Side-chain replacements in a nanobody against UPF0235 protein FJW79_00780

The target is UPF0235 protein FJW79_00780 from Actinomycetota, or possibly one domain of it.

Target sequence: MAGMALPPEVVAPHPDGVVVTVWVVPGASRDEVVGRHGGALRVRVTAPADGGRANRAAAALVARALGGEGGTVISGRASRRKRVVVAGVSAAAAAMRLQSVIGDG

Starting nanobody, numbered sequentially along the chain: QVQLVESGGGLVQAGASLRLSCAASGSIYITELSVMGWYRQAPGKQRELVAAILTLAGDTNYADSVKGRFTISRDRAKNMVYLQMNSLKPEDTAVYYCNFNNWGGSPQENSWGQGTQVTVSS

All structures and binding effects described here are computed, and only experiments could confirm them.

The first mutant, Trp103→Met in the binder's CDR3, is far inferior by the score. In the starting design, Trp103 lies against target Val10, Val11, Arg36, Ala95, Leu98, Gln99 and Ile102. Its backbone pairs with those of Val10 and Val11, and it also hydrogen-bonds to Gln99 and the backbone of Ala95. With methionine, the model finds no reliable binding arrangement. A thin, flexible chain probably cannot fill the space of the indole ring, and it lacks the ring's hydrogen-bond donor. The starting design remains the reference.

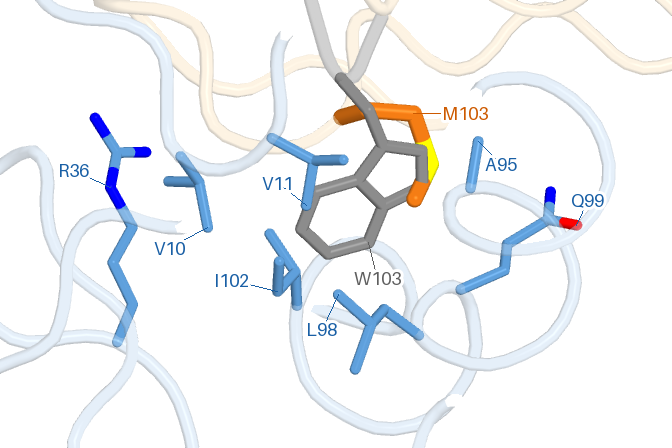
Trp103→Met beside target Val10, Val11, Arg36, Ala95, Leu98, Gln99 and Ile102, with the old side chain gray, the new one orange and the target blue. The close-ups each come from a single predicted structure, whose polar contacts are dashed; the text counts only contacts that most of the models share.

Asp59→Ser in CDR2 leaves computed binding essentially unchanged. Both side chains only graze target Met96, so the negative charge seems to matter little here. Binder Leu33 loses contact with target Ala92, and Leu49's packing and Trp103's hydrogen bond to target Gln99 also disappear, without evident cost. Asp59 stays.

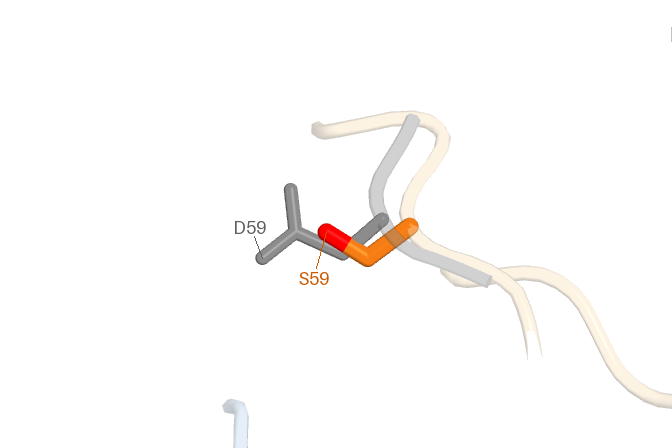
Asp59→Ser, with no target residue near enough to draw.

Leu54→Arg/Asp59→Leu/Thr60→Asn, all in CDR2, gives a large predicted loss. Leu54 rests on target Met96 in the reference, while the other two positions only brush it, and the mutant has no dependable pose. Putting a charged arginine against this nonpolar helix surface is a plausible cause, though the replacements cannot be judged separately.

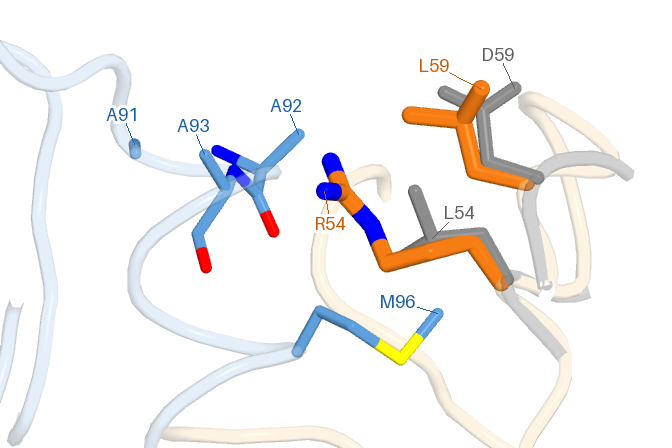
Leu54→Arg and Asp59→Leu overlaid on the reference pose, near target Ala91, Ala92, Ala93 and Met96.

With Asn110→Thr in CDR3, computed binding goes up. Asparagine makes only marginal contact with target Arg36, whereas threonine forms a hydrogen bond to it. A compact hydroxyl-bearing residue may be better placed to meet the arginine, and this appears to outweigh the loss of packing between binder Asn61 and target Met96. This mutant becomes the reference.

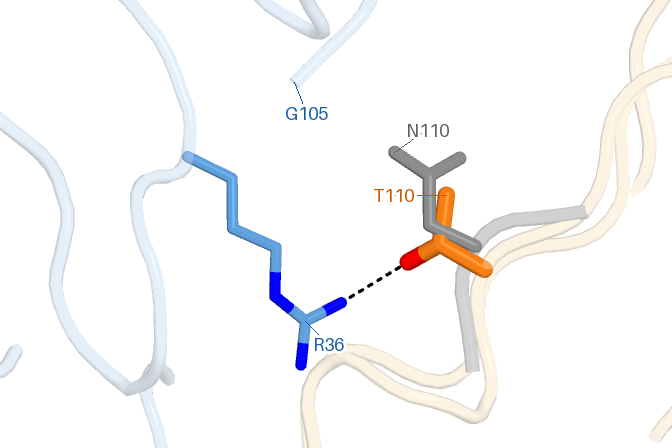
Asn110→Thr with target Arg36 and Gly105.

Leu33→Met/Leu54→Met/Gly104→Thr, one replacement in each CDR, is much less likely to bind, by the model. Met33 keeps the leucine's contacts with target Val11, Ala91 and Ala95 but gives up Ala92. Met54 still covers target Ala92 and Met96, and Thr104, like glycine, only skims target Glu9 and Val11. Elsewhere, binder Trp103 trades packing on target Val11 for Gln99, and binder Val35 leaves target Met96 as Asn61 returns to it. These modest shifts do not explain so large a drop, and the reference stands.

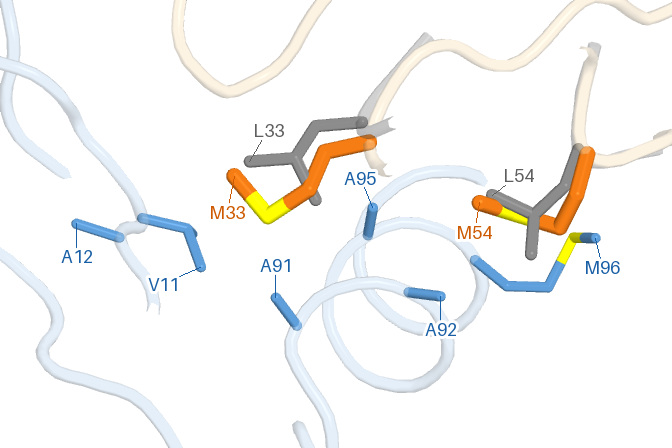
Leu33→Met and Leu54→Met among target Val11, Ala12, Ala91, Ala92, Ala95 and Met96.

The CDR3 mutant Asn101→Gln/Trp103→Phe/Thr110→Gln is inferior by the score. Phe103 retains much of the nonpolar packing, on target Val11, Ala95, Leu98 and Ile102, and pairs with the backbone of Val10 and Val11. It loses the packing on Val10 and Arg36 and the hydrogen bonds to Ala95 and Gln99, while Gln110 gives up the bond to target Arg36. Binder Gln101 and Tyr39 gain hydrogen bonds to target Gln99, apparently too little to compensate. The surviving pose suggests that an aromatic ring can partly stand in for tryptophan, although the cost cannot be assigned to one replacement.

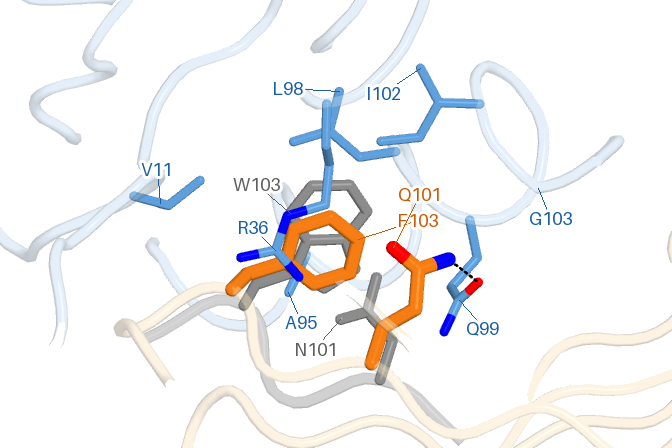
Trp103→Phe and Asn101→Gln with target Val11, Arg36, Ala95, Leu98, Gln99, Ile102 and Gly103.

Glu109→Asp in CDR3 is about neutral by the score. Neither residue makes a lasting contact with the target, so shortening the side chain while keeping its charge has little to disturb. The reference keeps Glu109.

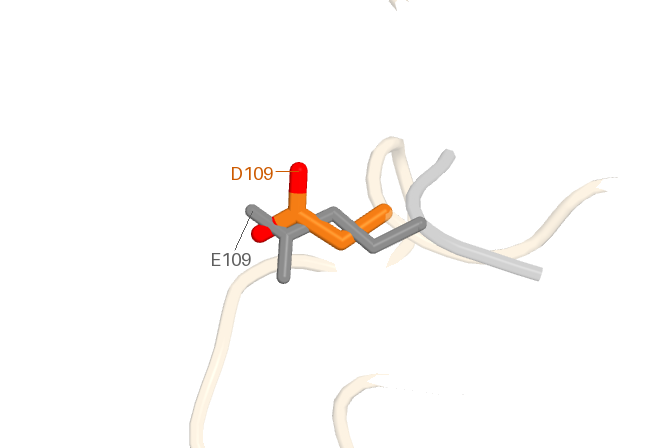
Glu109→Asp, with no target residue within drawing range.

For Gly37→Arg/Ser106→Ala/Thr110→Ala, computed binding goes down sharply, and the model cannot place the binder with confidence. In the reference, CDR3 Ser106 sits against target Pro7 and Thr110 bonds to target Arg36, and the alanines strip the hydroxyl from both. Gly37, at the end of CDR1, has no consistent target contact, but a bulky arginine there could crowd the nanobody's own side chains. Either effect may contribute.

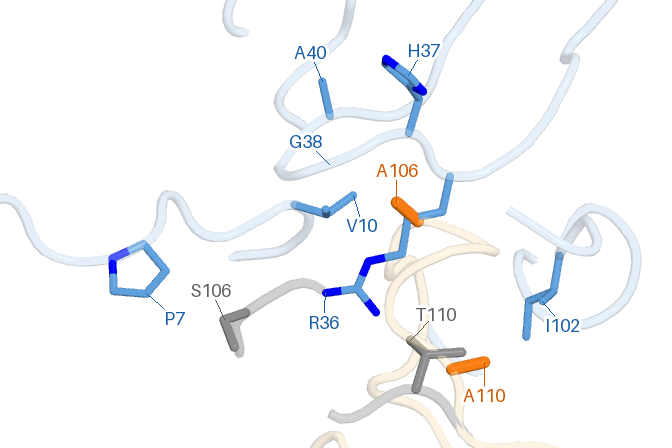
Ser106→Ala and Thr110→Ala on the reference pose, near target Pro7, Val10, Arg36, His37, Gly38, Ala40 and Ile102.

Tyr29→Ser/Leu33→Thr/Thr55→Leu brings a predicted gain. Positions 29 in CDR1 and 55 in CDR2 have no persistent target contact before or after. The smaller Thr33 keeps target Ala91 and Ala95 while releasing Val11 and Ala92. Binder Glu32 now leans on target Ala91, and Asn61 regains target Met96 as Val35 loses it. CDR1 may settle more comfortably against the alanine-rich helix, but the contacts do not single out a cause. All three replacements join Thr110 in the new reference.

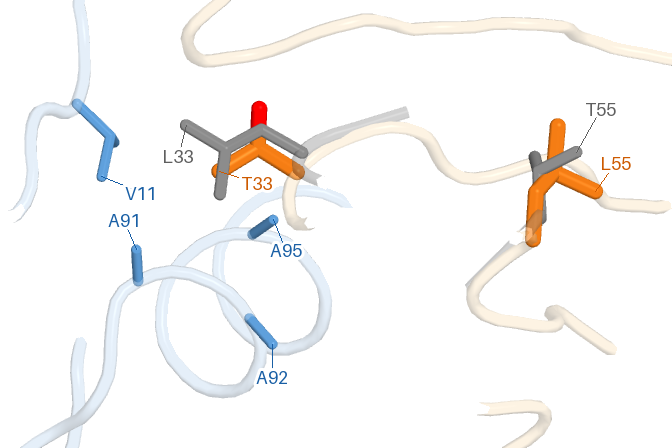
Leu33→Thr and Thr55→Leu with target Val11, Ala91, Ala92 and Ala95.

Glu32→Met/Asn101→Leu/Gln108→Ile is far inferior by the score, with no credible pose. Besides Glu32's contact with target Ala91, it alters two polar links from CDR3. Asn101 hydrogen-bonds to target Arg36 and Gln99, and Gln108 bonds to the backbone of target Pro8 while lying along Glu9, Val10 and Gly39. Leucine and isoleucine side chains cannot make such bonds, so the added hydrophobicity probably leaves polar target groups without partners.

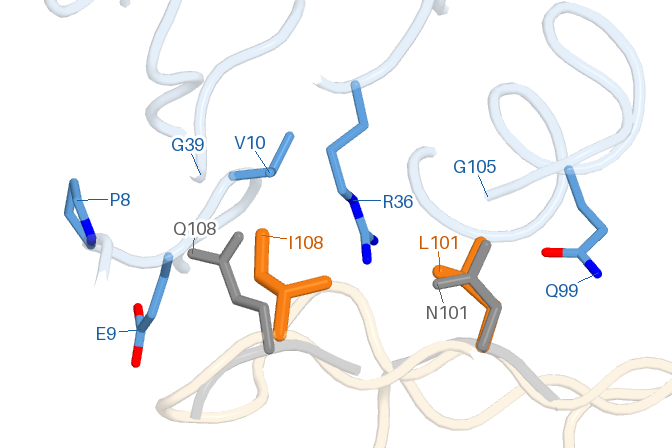
Gln108→Ile and Asn101→Leu on the reference pose, with target Pro8, Glu9, Val10, Arg36, Gly39, Gln99 and Gly105.

Asp59→Phe/Trp103→Met/Gln108→Ala also produces a large predicted loss and no settled complex. Asp59 is peripheral to target Met96, but the other replacements remove the indole beside target Val11 and Leu98 and the amide that reaches target Pro8. Methionine at 103 was enough to undo the starting design's pose, so it is the likeliest cause, and little can be learned about its companions.

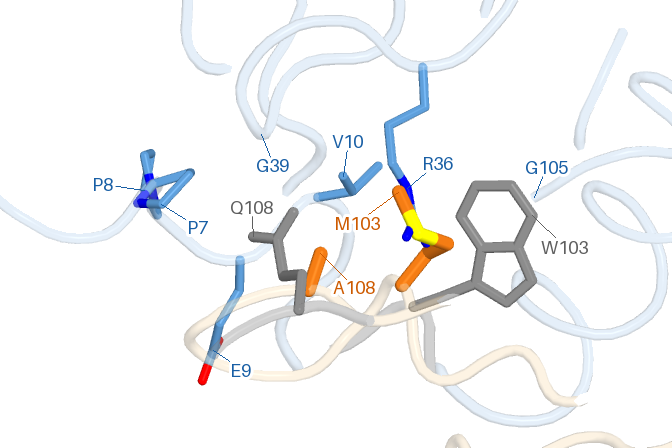
Trp103→Met and Gln108→Ala on the reference pose, near target Pro7, Pro8, Glu9, Val10, Arg36, Gly39 and Gly105.

Glu32→Asn/Val35→Gln/Trp103→Val is much less likely to bind, by the model, which finds no convincing placement. The reference lays CDR1 Glu32 and Val35 along the target helix, the former at Ala91 and the latter at Ala95 and Gln99. Glutamine brings a longer, polar chain to the valine's site, while valine at 103 is far too small to span the tryptophan's contacts. Both could plausibly loosen the middle of the interface.

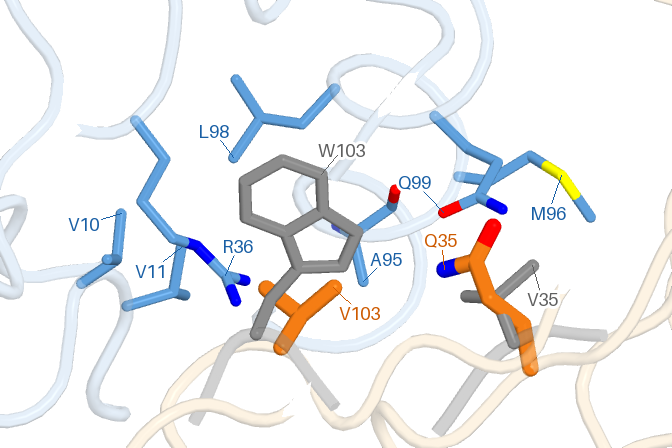
Trp103→Val and Val35→Gln on the reference pose, with target Val10, Val11, Arg36, Ala95, Met96, Leu98 and Gln99.

With Thr33→Pro/Ala52→Phe/Glu109→Asn, computed binding goes down steeply and the pose becomes uncertain. Thr33 contacts target Ala91 and Ala95, CDR2 Ala52 sits against target Met96, and Glu109 just reaches target Arg36. Proline may distort CDR1, and phenylalanine may not fit where a methyl group already meets the methionine. Neither possibility is tested alone.

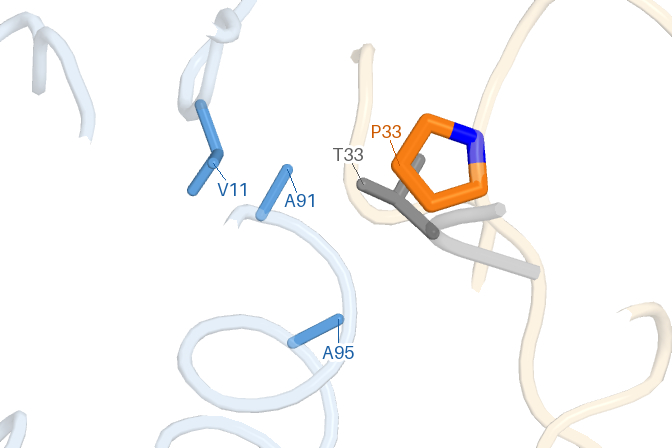
Thr33→Pro on the reference pose, beside target Val11, Ala91 and Ala95.

A large predicted loss follows Glu32→Ile/Gly104→Lys/Gln108→Leu, again without a trustworthy pose. Leucine cannot reproduce Gln108's side-chain bond to target Pro8, and isoleucine changes the group resting on target Ala91. Gly104 lies near target Glu9 and Val11, so lysine might seem to offer a salt bridge to the glutamate, but nothing in this combination supports that idea.

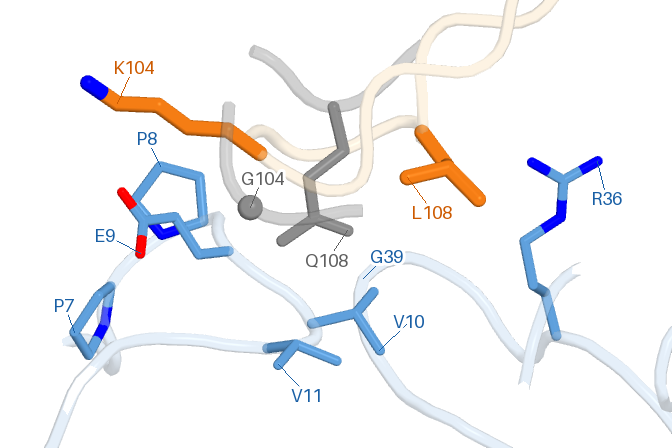
Gln108→Leu and Gly104→Lys with target Pro7, Pro8, Glu9, Val10, Val11, Arg36 and Gly39.

The single replacement Val35→Ser in CDR1 is far inferior by the score. Valine is seated on target Ala95 and Gln99, whereas the serine mutant adopts a different pose in which this residue meets target Met96. The branched, nonpolar side chain therefore seems to help fix the binder's position along the helix. That reading also fits the loss in the mutant containing Gln35.

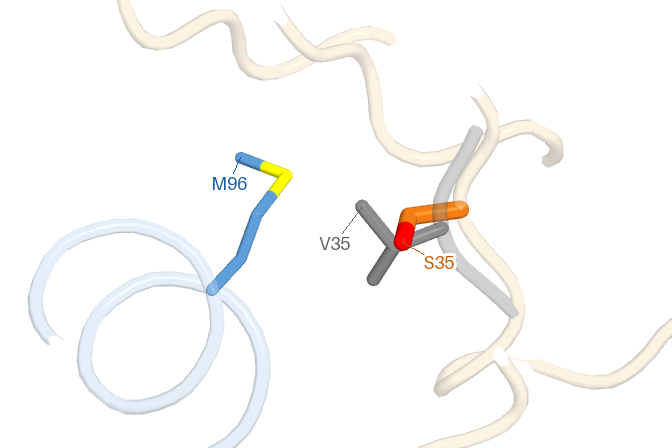
Val35→Ser beside target Met96, with the reference binder superimposed on the mutant's pose.

For Glu32→Asp/Asn99→Ala/Gly105→Asp, computed binding goes down heavily, and no stable arrangement emerges. Alanine removes the hydrogen bond from binder Asn99 in CDR3 to target Gln99. Aspartate at 32 shortens the side chain touching target Ala91, and aspartate at 105 puts a negative charge near target Glu9, which the glycine only grazes. The missing bond and charge repulsion are both reasonable suspects.

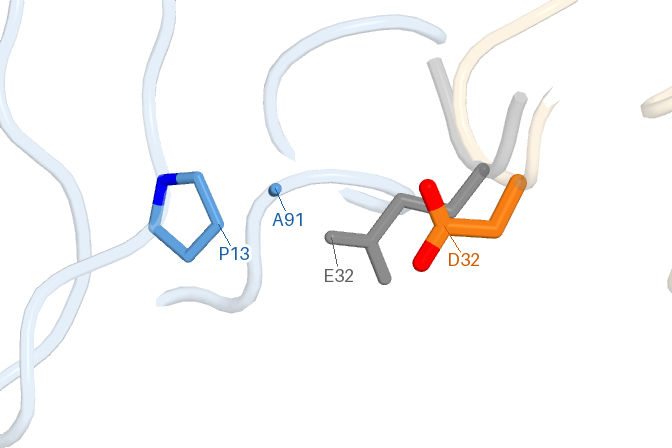
Glu32→Asp on the reference pose, near target Pro13 and Ala91.

Gly104→Leu in CDR3 is less likely to bind, by the model. Leucine turns the glycine's faint contacts into packing on target Glu9 and Ala12, but binder Gln108 loses its hydrogen bond to the backbone of target Pro8. Glycine may permit a loop shape that larger residues strain, which would agree with the losses in the mutants carrying Thr104 and Lys104.

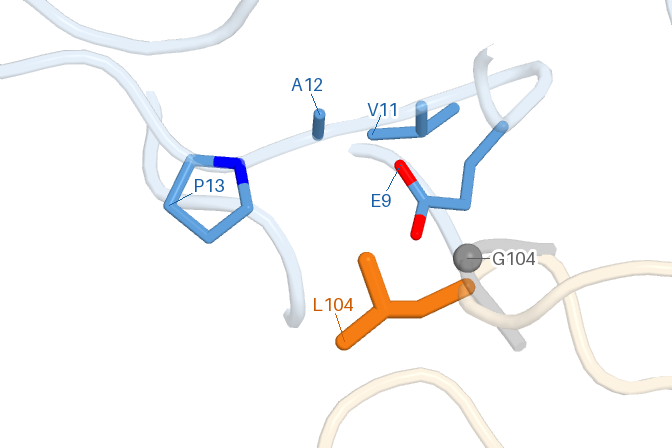
Gly104→Leu with target Glu9, Val11, Ala12 and Pro13.

Asn61→Ser/Asn101→Glu/Asn102→Trp gives a large predicted loss and no well-defined complex. CDR2 Asn61 contacts target Met96 and bonds to Ser100, and serine may be too short to do both. Glutamate at 101 could attract target Arg36, but it lacks the amide donor of the asparagine that links Arg36 and Gln99. Tryptophan adds considerable bulk at 102, where asparagine only brushes Arg36. The individual contributions remain unresolved.

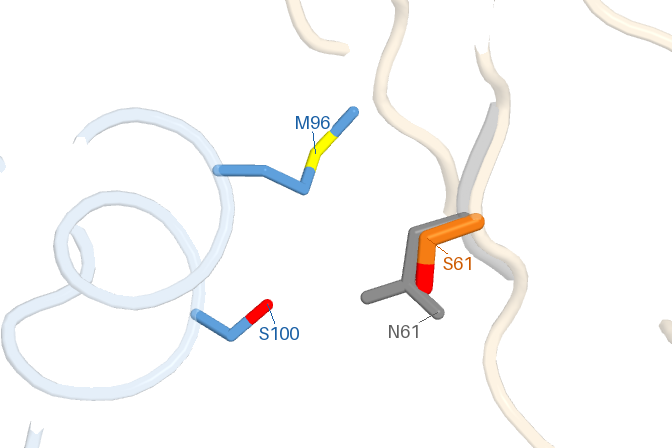
Asn61→Ser on the reference pose, with target Met96 and Ser100.

The best design overall carries Tyr29→Ser/Leu33→Thr/Thr55→Leu/Asn110→Thr. It is far superior to the starting design by the score, although its predicted interface is only moderately confident.

Final nanobody: QVQLVESGGGLVQAGASLRLSCAASGSISITETSVMGWYRQAPGKQRELVAAILLLAGDTNYADSVKGRFTISRDRAKNMVYLQMNSLKPEDTAVYYCNFNNWGGSPQETSWGQGTQVTVSS

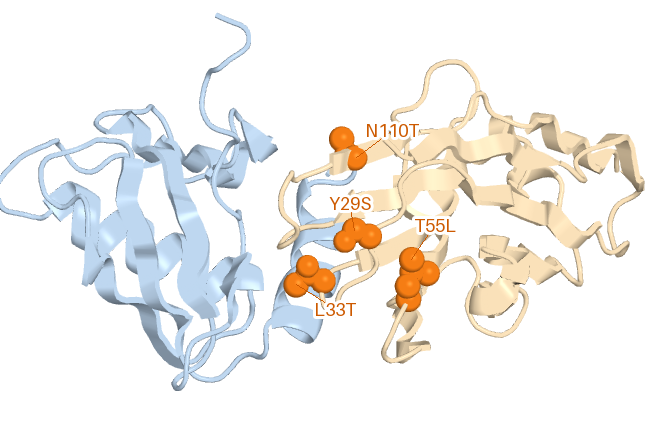
The final complex, with the target pale blue, the binder pale orange and side chains that differ from the start shown as orange spheres.

The predictions favor a binder anchored by tryptophan at 103, packed between the target's Val10–Val11 segment and the helix bearing Ala95, Leu98 and Ile102. Along that helix they favor nonpolar Val35 against target Ala95 and Gln99, with Ala52 and Leu54 on target Met96. Binder Glu32 and Thr33 cover target Ala91, and framework Leu49 and Trp112 meet target Ser100 and Asp104, respectively.

The surrounding target groups appear to want neutral hydrogen-bonding partners: binder Tyr39, Asn99 and Asn101 for Gln99, Asn101 also for Arg36, Asn61 for Ser100, and Gln108 for the Pro8 backbone. Threonine is favored at 110, though its bond to target Arg36 is not among the final design's steady contacts. Binder positions 59 and 109 tolerate the conservative replacements tried.

The clearest things to avoid, by the model, are a nonaromatic residue at 103, a polar one at 35 and bulk at 104. Replacing the amides at 99, 101 and 108 with nonpolar side chains also looks unfavorable, although that evidence comes only from combined mutants.